# Side-chain replacements in a nanobody against a Bacillaceae iron-sulfur cluster biosynthesis protein

The target was an iron-sulfur cluster biosynthesis family protein from Bacillaceae, possibly just one domain of it. The site included helical Trp74 and Ala75, nearby Asp77, a loop from Val37 to Gly40, and strand residues Phe29 and Glu98 to Leu100.

Target sequence: MNIYITESAETELLSRRPELTSNLLLIKFDIDGCGCVVSGVSKLIEVKEISEGEELLLCNSKCLKVAVQTQYKWAYDNTIIIEYSTTAKMFQLKSPNEMLNPRMMFVPLV

Starting nanobody (VHH): DVQLQASGGGSVQAGGSLRLSCVASQNLSDSVTMGWYRQVPGSQRERVALIREEEVIIAGSVEGRFTISRDNAKNSIYLQMNNLKPEDSAVYYCRAWEDNNYWGQGTQVTVSS

Predicted starting complex, target first:
């Protein structure tokens, strides 16, 4: 499983958080409050390190590192893409086959 | 090569129910991811529900109203749609993937208020 970060997304992320050269990005599914069904809404979260149950993806960026939750890898295509729409001013998560999140929130550390 | 055939669409009043079926042309392992997607004209196809083995992911917009299930004996997945709303109107597609990506032809769901 690999991830492609577009030039616009890399530029926007590093512009907002230069610390991402030392920190990592985690694509995380939110879980419904009942805990029985995963909502399927993903967020892009800045973290200092990956935790147990998280793994790094093969990434095209030399500056950014991206991880996913291992237990939800089955829900993604083999290639996923982080895009930033400059007209909509929104991050997007997609694959060659589908739009995974047209409005993906970026959550910085502080 | 896998072919998927979706059926069970139709017209229904708001608050009604429909059950969609998707039959695969060959036996698929539980480890194959299958799911339902929907598309309205002019929009991108969106995820509705996925299933792999016993694990389910469901879109927040349909949680509590839609349920995905799998019947391996019939090479099928189902989408039970309850308490339907006009915004659920779309063409519904089933999908299966592992190495290759397979889509069904879609079935129209129309919900009138």
């Amino acid at each position: 499983m690999n991830i492609y970060i577009t030039e616009s997304a890399e530029t926007e992320l590093l512009s907002r958080r230069p610390e991402l050269t030392s920190n990592l990005l985690l694509i995380k599914f939110d879980i419904d409050g009942c805990g029985c069904v995963v909502s399927g809404v993903s967020k892009l979260i800045e973290v200092k390190e990956i935790s147990e149950g998280e793994e790094l993806l093969l990434c095209n960026s030399k500056c950014l590192k991206v991880a996913v939750q291992t237990q939800y890898k089955w829900a993604y295509d083999n290639t996923i893409i982080i895009e930033y729409s400059t007209t909509a001013k929104m991050f997007q998560l997609k694959s060659p086959n589908e739009m995974l999140n047209p409005r993906m929130m970026f959550v910085p550390l502080v | 090569d896998v072919q998927l055939q979706a059926s069970g669409g139709g017209s229904v009043q708001a608050g009604g129910s429909l059950r969609l079926s998707c039959v695969a042309s060959q036996n698929l392992s539980d480890s194959v991811t299958m799911g339902w997607y929907r598309q309205v004209p002019g929009s991108q196809r969106e995820r509705v529900a996925l299933i792999r083995e016993e694990e389910v992911i469901i879109a927040g917009s349909v949680e509590g109203r839609f349920t995905i299930s799998r019947d391996n004996a019939k090479n099928s997945i189902y989408l039970q749609m309850n308490n339907l709303k006009p915004e659920d109107s779309a063409v519904y597609y089933c999908r299966a993937w592992e190495d290759n990506n397979y889509w069904g032809q879609g079935t129209q769901v129309t919900v009138s208020s």

All structures and outcomes here were computed, and none was confirmed by experiment. Numbering runs sequentially along each chain rather than following an antibody scheme. Each candidate was built on the best design so far, and every replacement was in the binder.

## L50A + I58V

In CDR2, Leu50 packed against the target's Trp74 and Ala75, and Ile58 against its Val37. The complex with this candidate was predicted to be less tight than with the starting design.

Ala50 only grazed Trp74, while Val58 made a backbone hydrogen bond to target Gly40. The framework gained contacts with target Glu98 and Met99, but binder Asn101 lost its hydrogen bond. Trimming both side chains probably gave up useful hydrophobic packing.

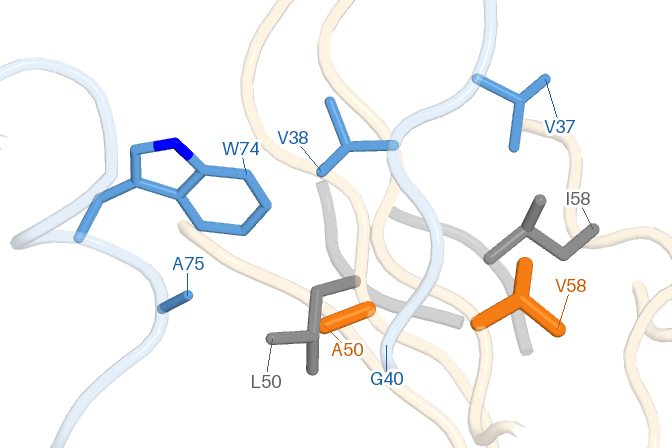
L50A + I58V near target Val37, Gly40, Trp74 and Ala75, with old side chains gray, new ones orange and target residues blue. These views use one predicted model apiece and draw its polar contacts as dashes; the description keeps to bonds found in a majority of the models.

## R52W + N101S

CDR2's Arg52 lay against target Trp74, and CDR3's Asn101 hydrogen-bonded to target Asn97. The prediction flagged this pair as probably much looser than the best design so far.

No reliable pose emerged. A bulky indole may fit poorly beside Trp74, though the serine could also have contributed.

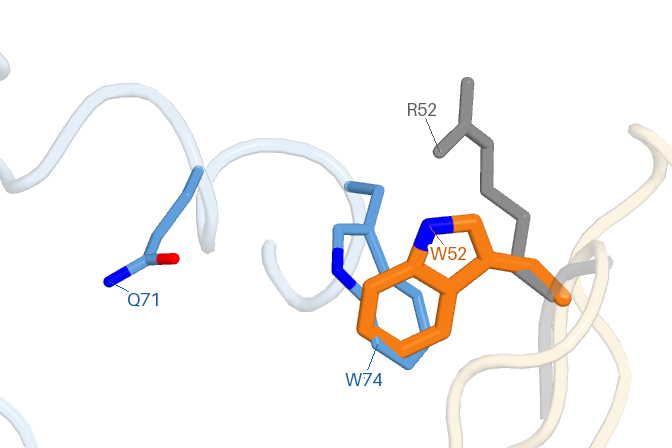
R52W overlaid on the earlier design's pose, near target Gln71 and Trp74.

## L50Y + A59G

Leu50 covered target Trp74 and Ala75, whereas Ala59 in CDR2 only brushed target Ser39. Versus the best design so far, this candidate was predicted to be the weaker binder.

Its placement was uncertain. Tyrosine may have crowded the helix, or glycine may have made the backbone too flexible.

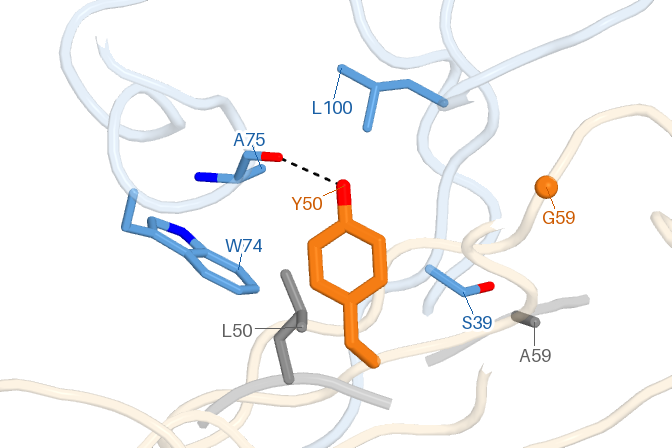
L50Y + A59G near target Ser39, Trp74, Ala75 and Leu100.

## L50Q + A59Y

Here Leu50, on the target's helix, became polar, and Ala59, at the edge of target Ser39, became aromatic. The candidate was predicted to lower affinity sharply.

It had no dependable pose. Burying a glutamine amide against a hydrophobic surface is usually costly, and tyrosine's bulk may have added to the problem.

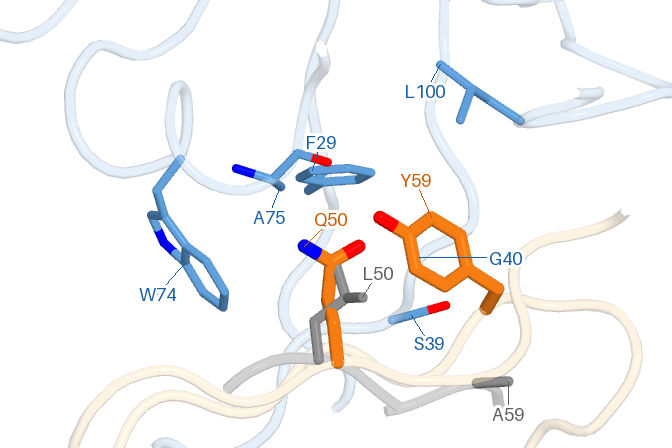
L50Q + A59Y near target Phe29, Ser39, Trp74 and Ala75.

## T33V + R95E

Thr33 in CDR1 packed on target Trp74 and hydrogen-bonded to its backbone. Arg95 in CDR3 formed salt bridges with target Asp77 and Glu98. The modelled complex was tighter than before, so both replacements were carried forward.

The pose shifted. Val33 kept the packing without the hydrogen bond, and Glu95 sat near the like-charged target Glu98. Binder Tyr37, Arg47 and Asn101 lost polar contacts, while Gln44 gained packing on target Asn97 and Glu98, and Arg45 a backbone hydrogen bond to target Met99. Valine or the new pose may have outweighed the unfavorable charge, but the contacts do not settle it.

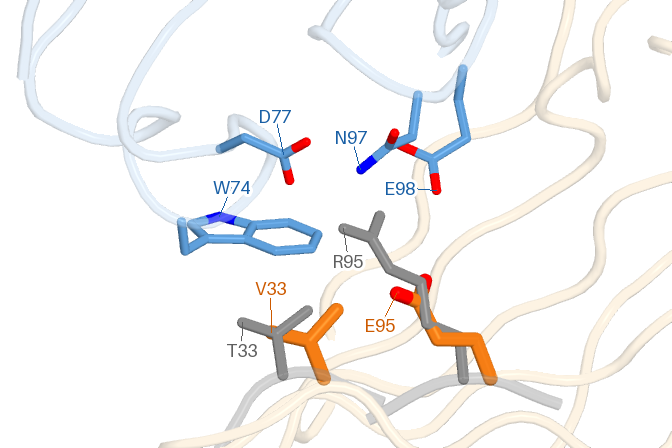
T33V + R95E near target Trp74, Asp77, Asn97 and Glu98.

## R52I

Arg52, still resting on target Trp74, was replaced alone. This candidate came out as probably much looser in the prediction.

No convincing pose was found. Hydrophobicity was evidently not enough here, perhaps because branched isoleucine cannot lie along an indole as arginine's flat guanidinium can.

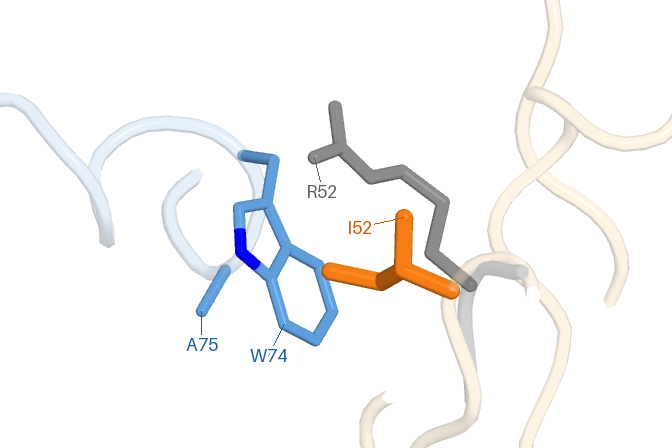
R52I overlaid on the earlier design's pose, near target Trp74 and Ala75.

## I57N + I58Q

CDR2's Ile57 packed among target Phe29, Tyr72 and Trp74, and Ile58 made a backbone hydrogen bond to target Gly40. Against the best design so far, the candidate was predicted to be a far weaker binder.

Its position could not be established. Glutamine can still make backbone bonds, so putting polar asparagine into an aromatic pocket was the likelier cause.

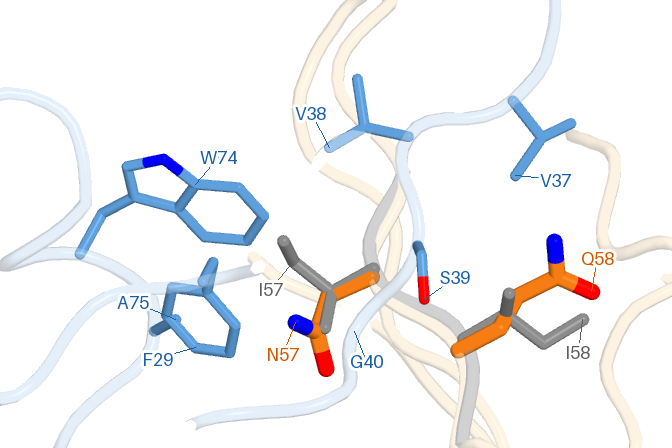
I57N + I58Q overlaid on the earlier design's pose, near target Phe29, Gly40 and Trp74.

## R52W + E55G + A59F + W97Y

Arg52 and Glu55 in CDR2 both packed on target Trp74, and Glu55 also hydrogen-bonded to it. Ala59 grazed target Val41, and CDR3's Trp97 had no consistent partner. The set was classed as strongly affinity-lowering in the prediction.

There was no trustworthy pose. Disturbing both of those Trp74 neighbors plausibly hurt, although no single replacement could be blamed.

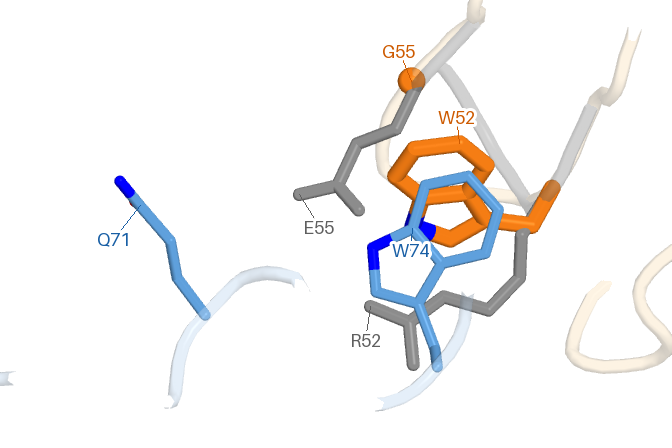
R52W and E55G overlaid on the earlier design's pose, near target Gln71 and Trp74.

## R52Y + I57P

Both Arg52 and Ile57 touched target Trp74, with Ile57 also reaching Phe29 and Tyr72. The predicted complex was much less tight than that of the best design so far.

The binder found no clear placement. Proline restricts the backbone and would fill the pocket differently, while tyrosine may have been too large at 52.

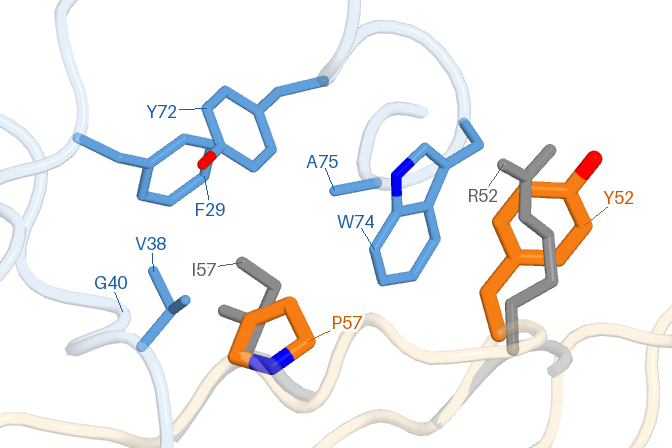
R52Y + I57P overlaid on the earlier design's pose, near target Phe29, Tyr72 and Trp74.

## V33P + L50F + V56T + I58V

Val33 and Leu50 packed on the target's helix at Trp74. In CDR2, Val56 packed on target Val37, and Ile58 bonded to the Gly40 backbone. The combination was flagged as likely to be far looser.

Its pose was unresolved. Reshaping the contacts with both helix and loop may have been too disruptive.

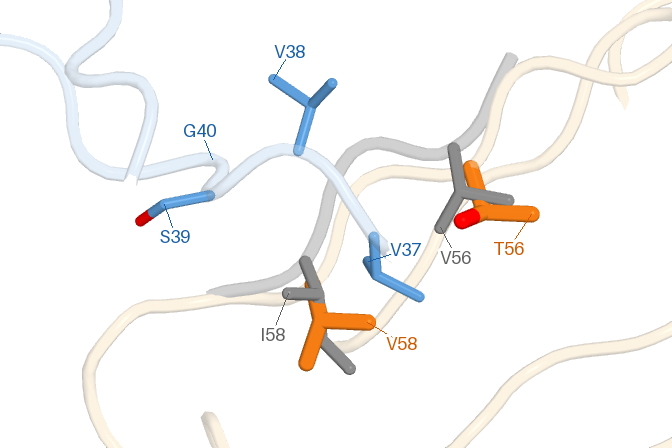
V56T and I58V overlaid on the earlier design's pose, along target Val37 to Gly40.

## E55L + I58M

Glu55 packed on and hydrogen-bonded to target Trp74, while Ile58 paired with the target's Gly40 backbone. Versus the best design so far, this was expected to be the weaker binder.

Leu55 still packed and Met58 kept the backbone bond, but the hydrogen bond to Trp74 disappeared, as did Ile57's contact with target Tyr72. Position 55 probably benefits from a hydrogen-bond acceptor, which leucine lacks.

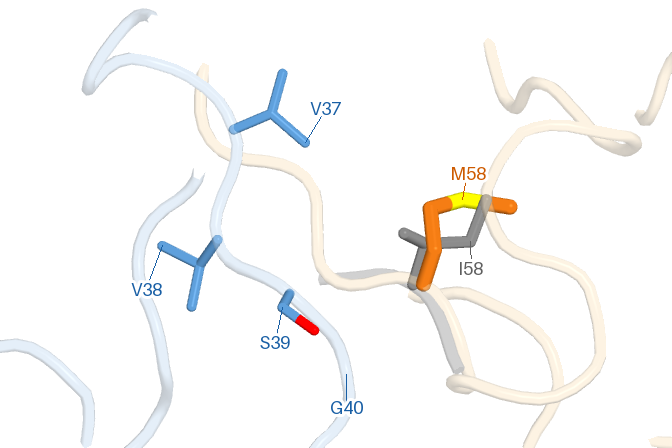
I58M beside target Val37, Val38, Ser39 and Gly40.

## W97R

Trp97 in CDR3 had no lasting contact with the target. Arginine there was predicted to enhance affinity and was carried forward.

Arg97 formed a salt bridge with target Asp77, which had lost its bridge when Arg95 was replaced. CDR2 also adjusted: Ile57 traded target Tyr72 for Ala75, Ile58 added a backbone bond to Val38, and Val56 lost its packing on Val37. The gain belonged to this lone replacement and most likely came from the new charge pair.

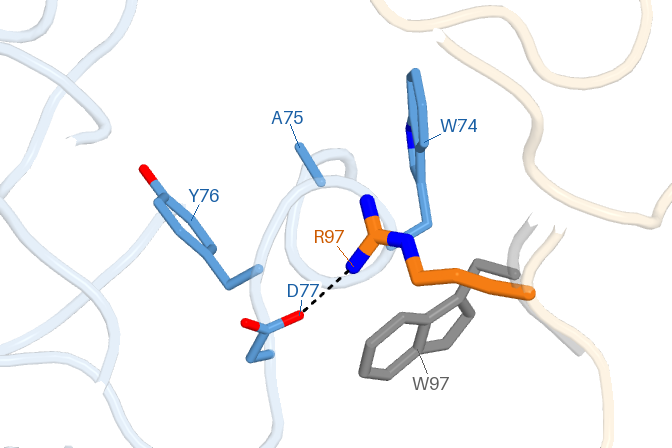
W97R near target Trp74, Ala75, Tyr76 and Asp77.

## R52F + I57L + I58Q + A59T

Arg52 lay on target Trp74, and Ile57 nestled among target Phe29, Val38, Trp74 and Ala75. Ile58 made backbone bonds to Val38 and Gly40, and Ala59 skimmed Gly40. The complex was predicted to be much less tight.

Phe52 still packed on Trp74, but Leu57 exchanged Val38 and Ala75 for Tyr72, and Gln58 kept only the Gly40 bond. Thr59 stayed peripheral. Binder Glu55 lost Trp74, and binder Glu63 its hydrogen bond to target Ser39. Even conservative-looking replacements apparently disturbed the fit of CDR2.

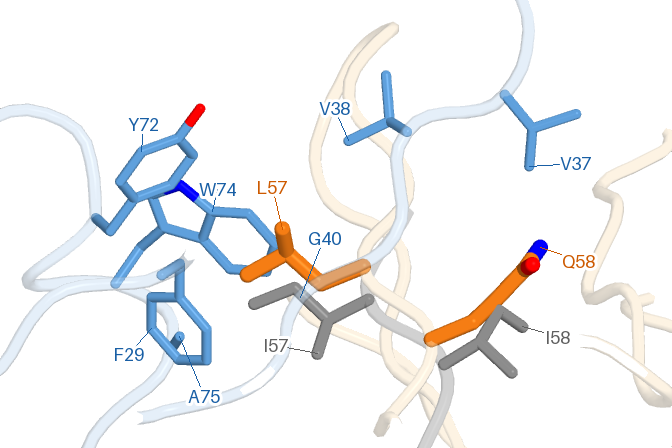
I57L and I58Q near target Phe29, Val38, Gly40, Tyr72 and Trp74.

## L50D + R52S + V56R + R97M

Leu50 and Arg52 packed on target Trp74, Val56 made a backbone bond to target Val38, and Arg97 bridged to target Asp77. The prediction marked this candidate as probably far looser than the best design so far.

No credible pose resulted. It put a charge against a hydrophobic surface, shortened a packing side chain and removed Asp77's partner, any of which could have hurt.

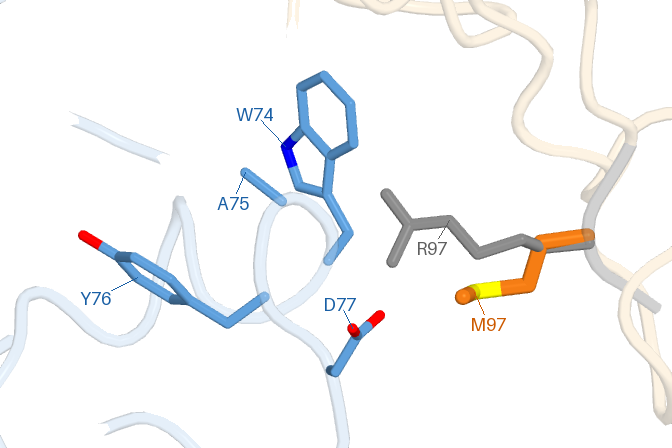
R97M overlaid on the earlier design's pose, near target Trp74, Tyr76 and Asp77.

## E54I + I57W

Glu54 in CDR2 made only glancing contact with target Cys36, while Ile57 filled the pocket between target Phe29, Val38, Trp74 and Ala75. This candidate was computed to be a much weaker binder.

Ile54 made no regular contact. Trp57 touched Phe29, Gly40 and Ala75 but no longer Val38 or Trp74. Binder Glu55 lost its hydrogen bond to Trp74, and Arg45 its packing on target Glu98. Binder Arg47 gained salt bridges to target Asp77 and Glu98, which apparently could not offset an oversized pocket residue.

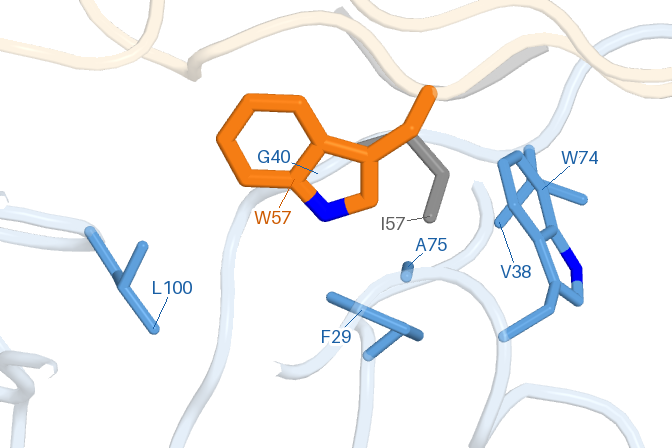
I57W near target Phe29, Val38, Gly40, Trp74 and Ala75.

## R52H + E95R + D99S + N100G

Arg52 packed on target Trp74, while CDR3's Glu95, Asp99 and Asn100 had no stable target contacts. The set was predicted to be affinity-enhancing and became the best design so far.

His52 kept the Trp74 packing, and the restored Arg95 bridged to target Asp77. Ser99 and Gly100 stayed out of contact. Binder Arg97 added hydrogen bonds to the target's Trp74 and Tyr76 backbone, and Glu55 one to target Gln71, though Arg45 left target Glu98.

A more positive CDR3 probably suited this acidic patch, and histidine's small, flat ring was at least tolerated. Arginine's return also suggests that Glu95 had not driven the earlier gain, although neither replacement at 95 was tested alone.

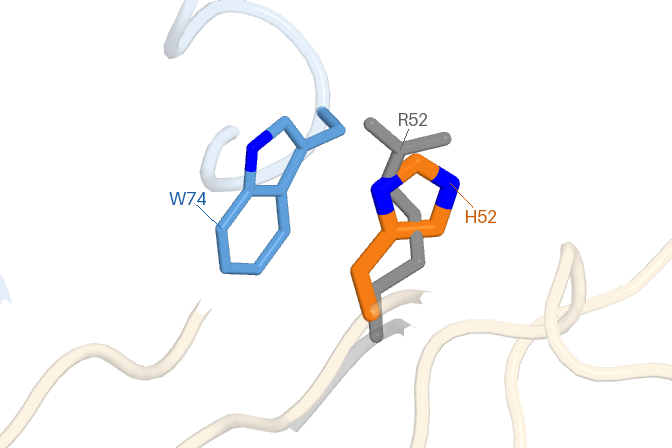
R52H beside target Trp74.

## V32D + N101V

Neither Val32 in CDR1 nor Asn101 in CDR3 now touched the target consistently. The modelled complex was tighter than that of the best design so far, and both replacements were kept.

The new side chains made no steady contacts either. Framework Glu46 gained packing on target Met99, while Gln44 lost target Asn97 and Glu98. These changes do not explain the gain, which may have been indirect.

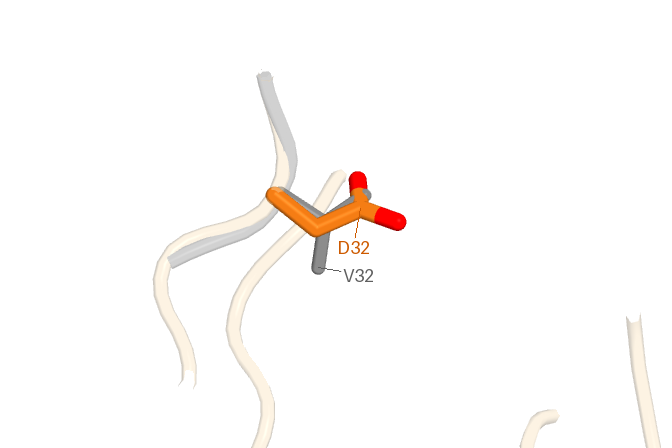
V32D, with no target residue close enough to be drawn.

## V56I + E98R

Val56 packed on target Val37 and made a backbone bond to Val38, whereas the binder's own Glu98, in CDR3, had no steady partner. The candidate was predicted to bind about as well as the best design so far and was not adopted.

Ile56 only brushed Val37 and Val38, Arg98 found no partner, and binder Gln44 regained target Asn97 and Glu98. Small losses and gains may have cancelled.

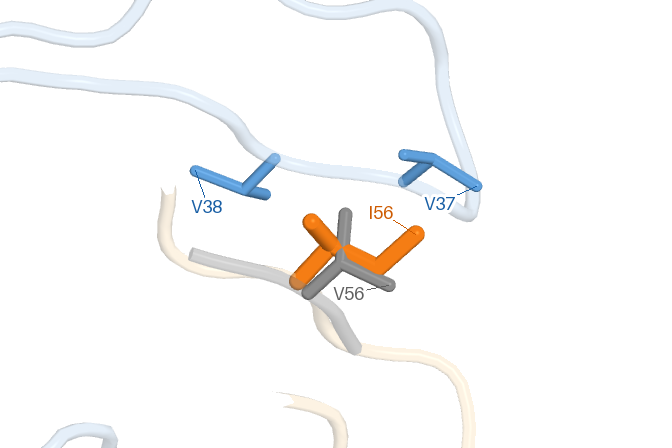
V56I beside target Val37 and Val38.

## The final design

The overall best carried V32D + T33V + R52H + W97R + D99S + N100G + N101V, with position 95 back at arginine. It was predicted to bind far better than the start, with a confidently modelled interface.

Final sequence: DVQLQASGGGSVQAGGSLRLSCVASQNLSDSDVMGWYRQVPGSQRERVALIHEEEVIIAGSVEGRFTISRDNAKNSIYLQMNNLKPEDSAVYYCRARESGVYWGQGTQVTVSS

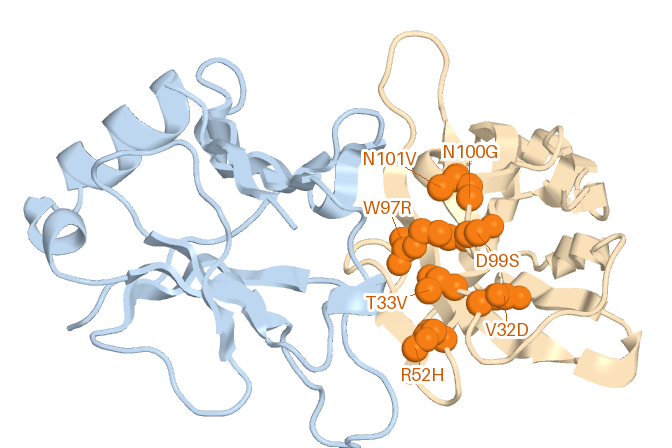
The whole final complex, with the target pale blue, the binder pale orange and side chains that differ from the start as orange spheres.

## What this target wants from a binder

The predictions favored close packing around target Trp74, supplied by binder Val33, Leu50, His52 and Ile57, with Glu55 hydrogen-bonding to target Trp74 and Gln71. Medium aliphatic side chains suited 50 and 57: every candidate that changed either fared worse, though always with other replacements present. Position 52 accepted arginine or histidine, whereas isoleucine was predicted to be very costly and larger aromatics appeared only in much weaker candidates.

They also favored positive charge facing target Asp77, from binder Arg95 and Arg97, with the clearest evidence at 97. Backbone hydrogen bonds completed the interface, from binder Val56 and Ile58 to the target's Val38 to Gly40 loop, and from framework Arg45 and Arg47 to target Met99.

On these predictions, avoid polar, bulky or proline replacements at 50 and 57, keep an acceptor at 55, and do not count on added hydrophobicity or on charges that reach no partner.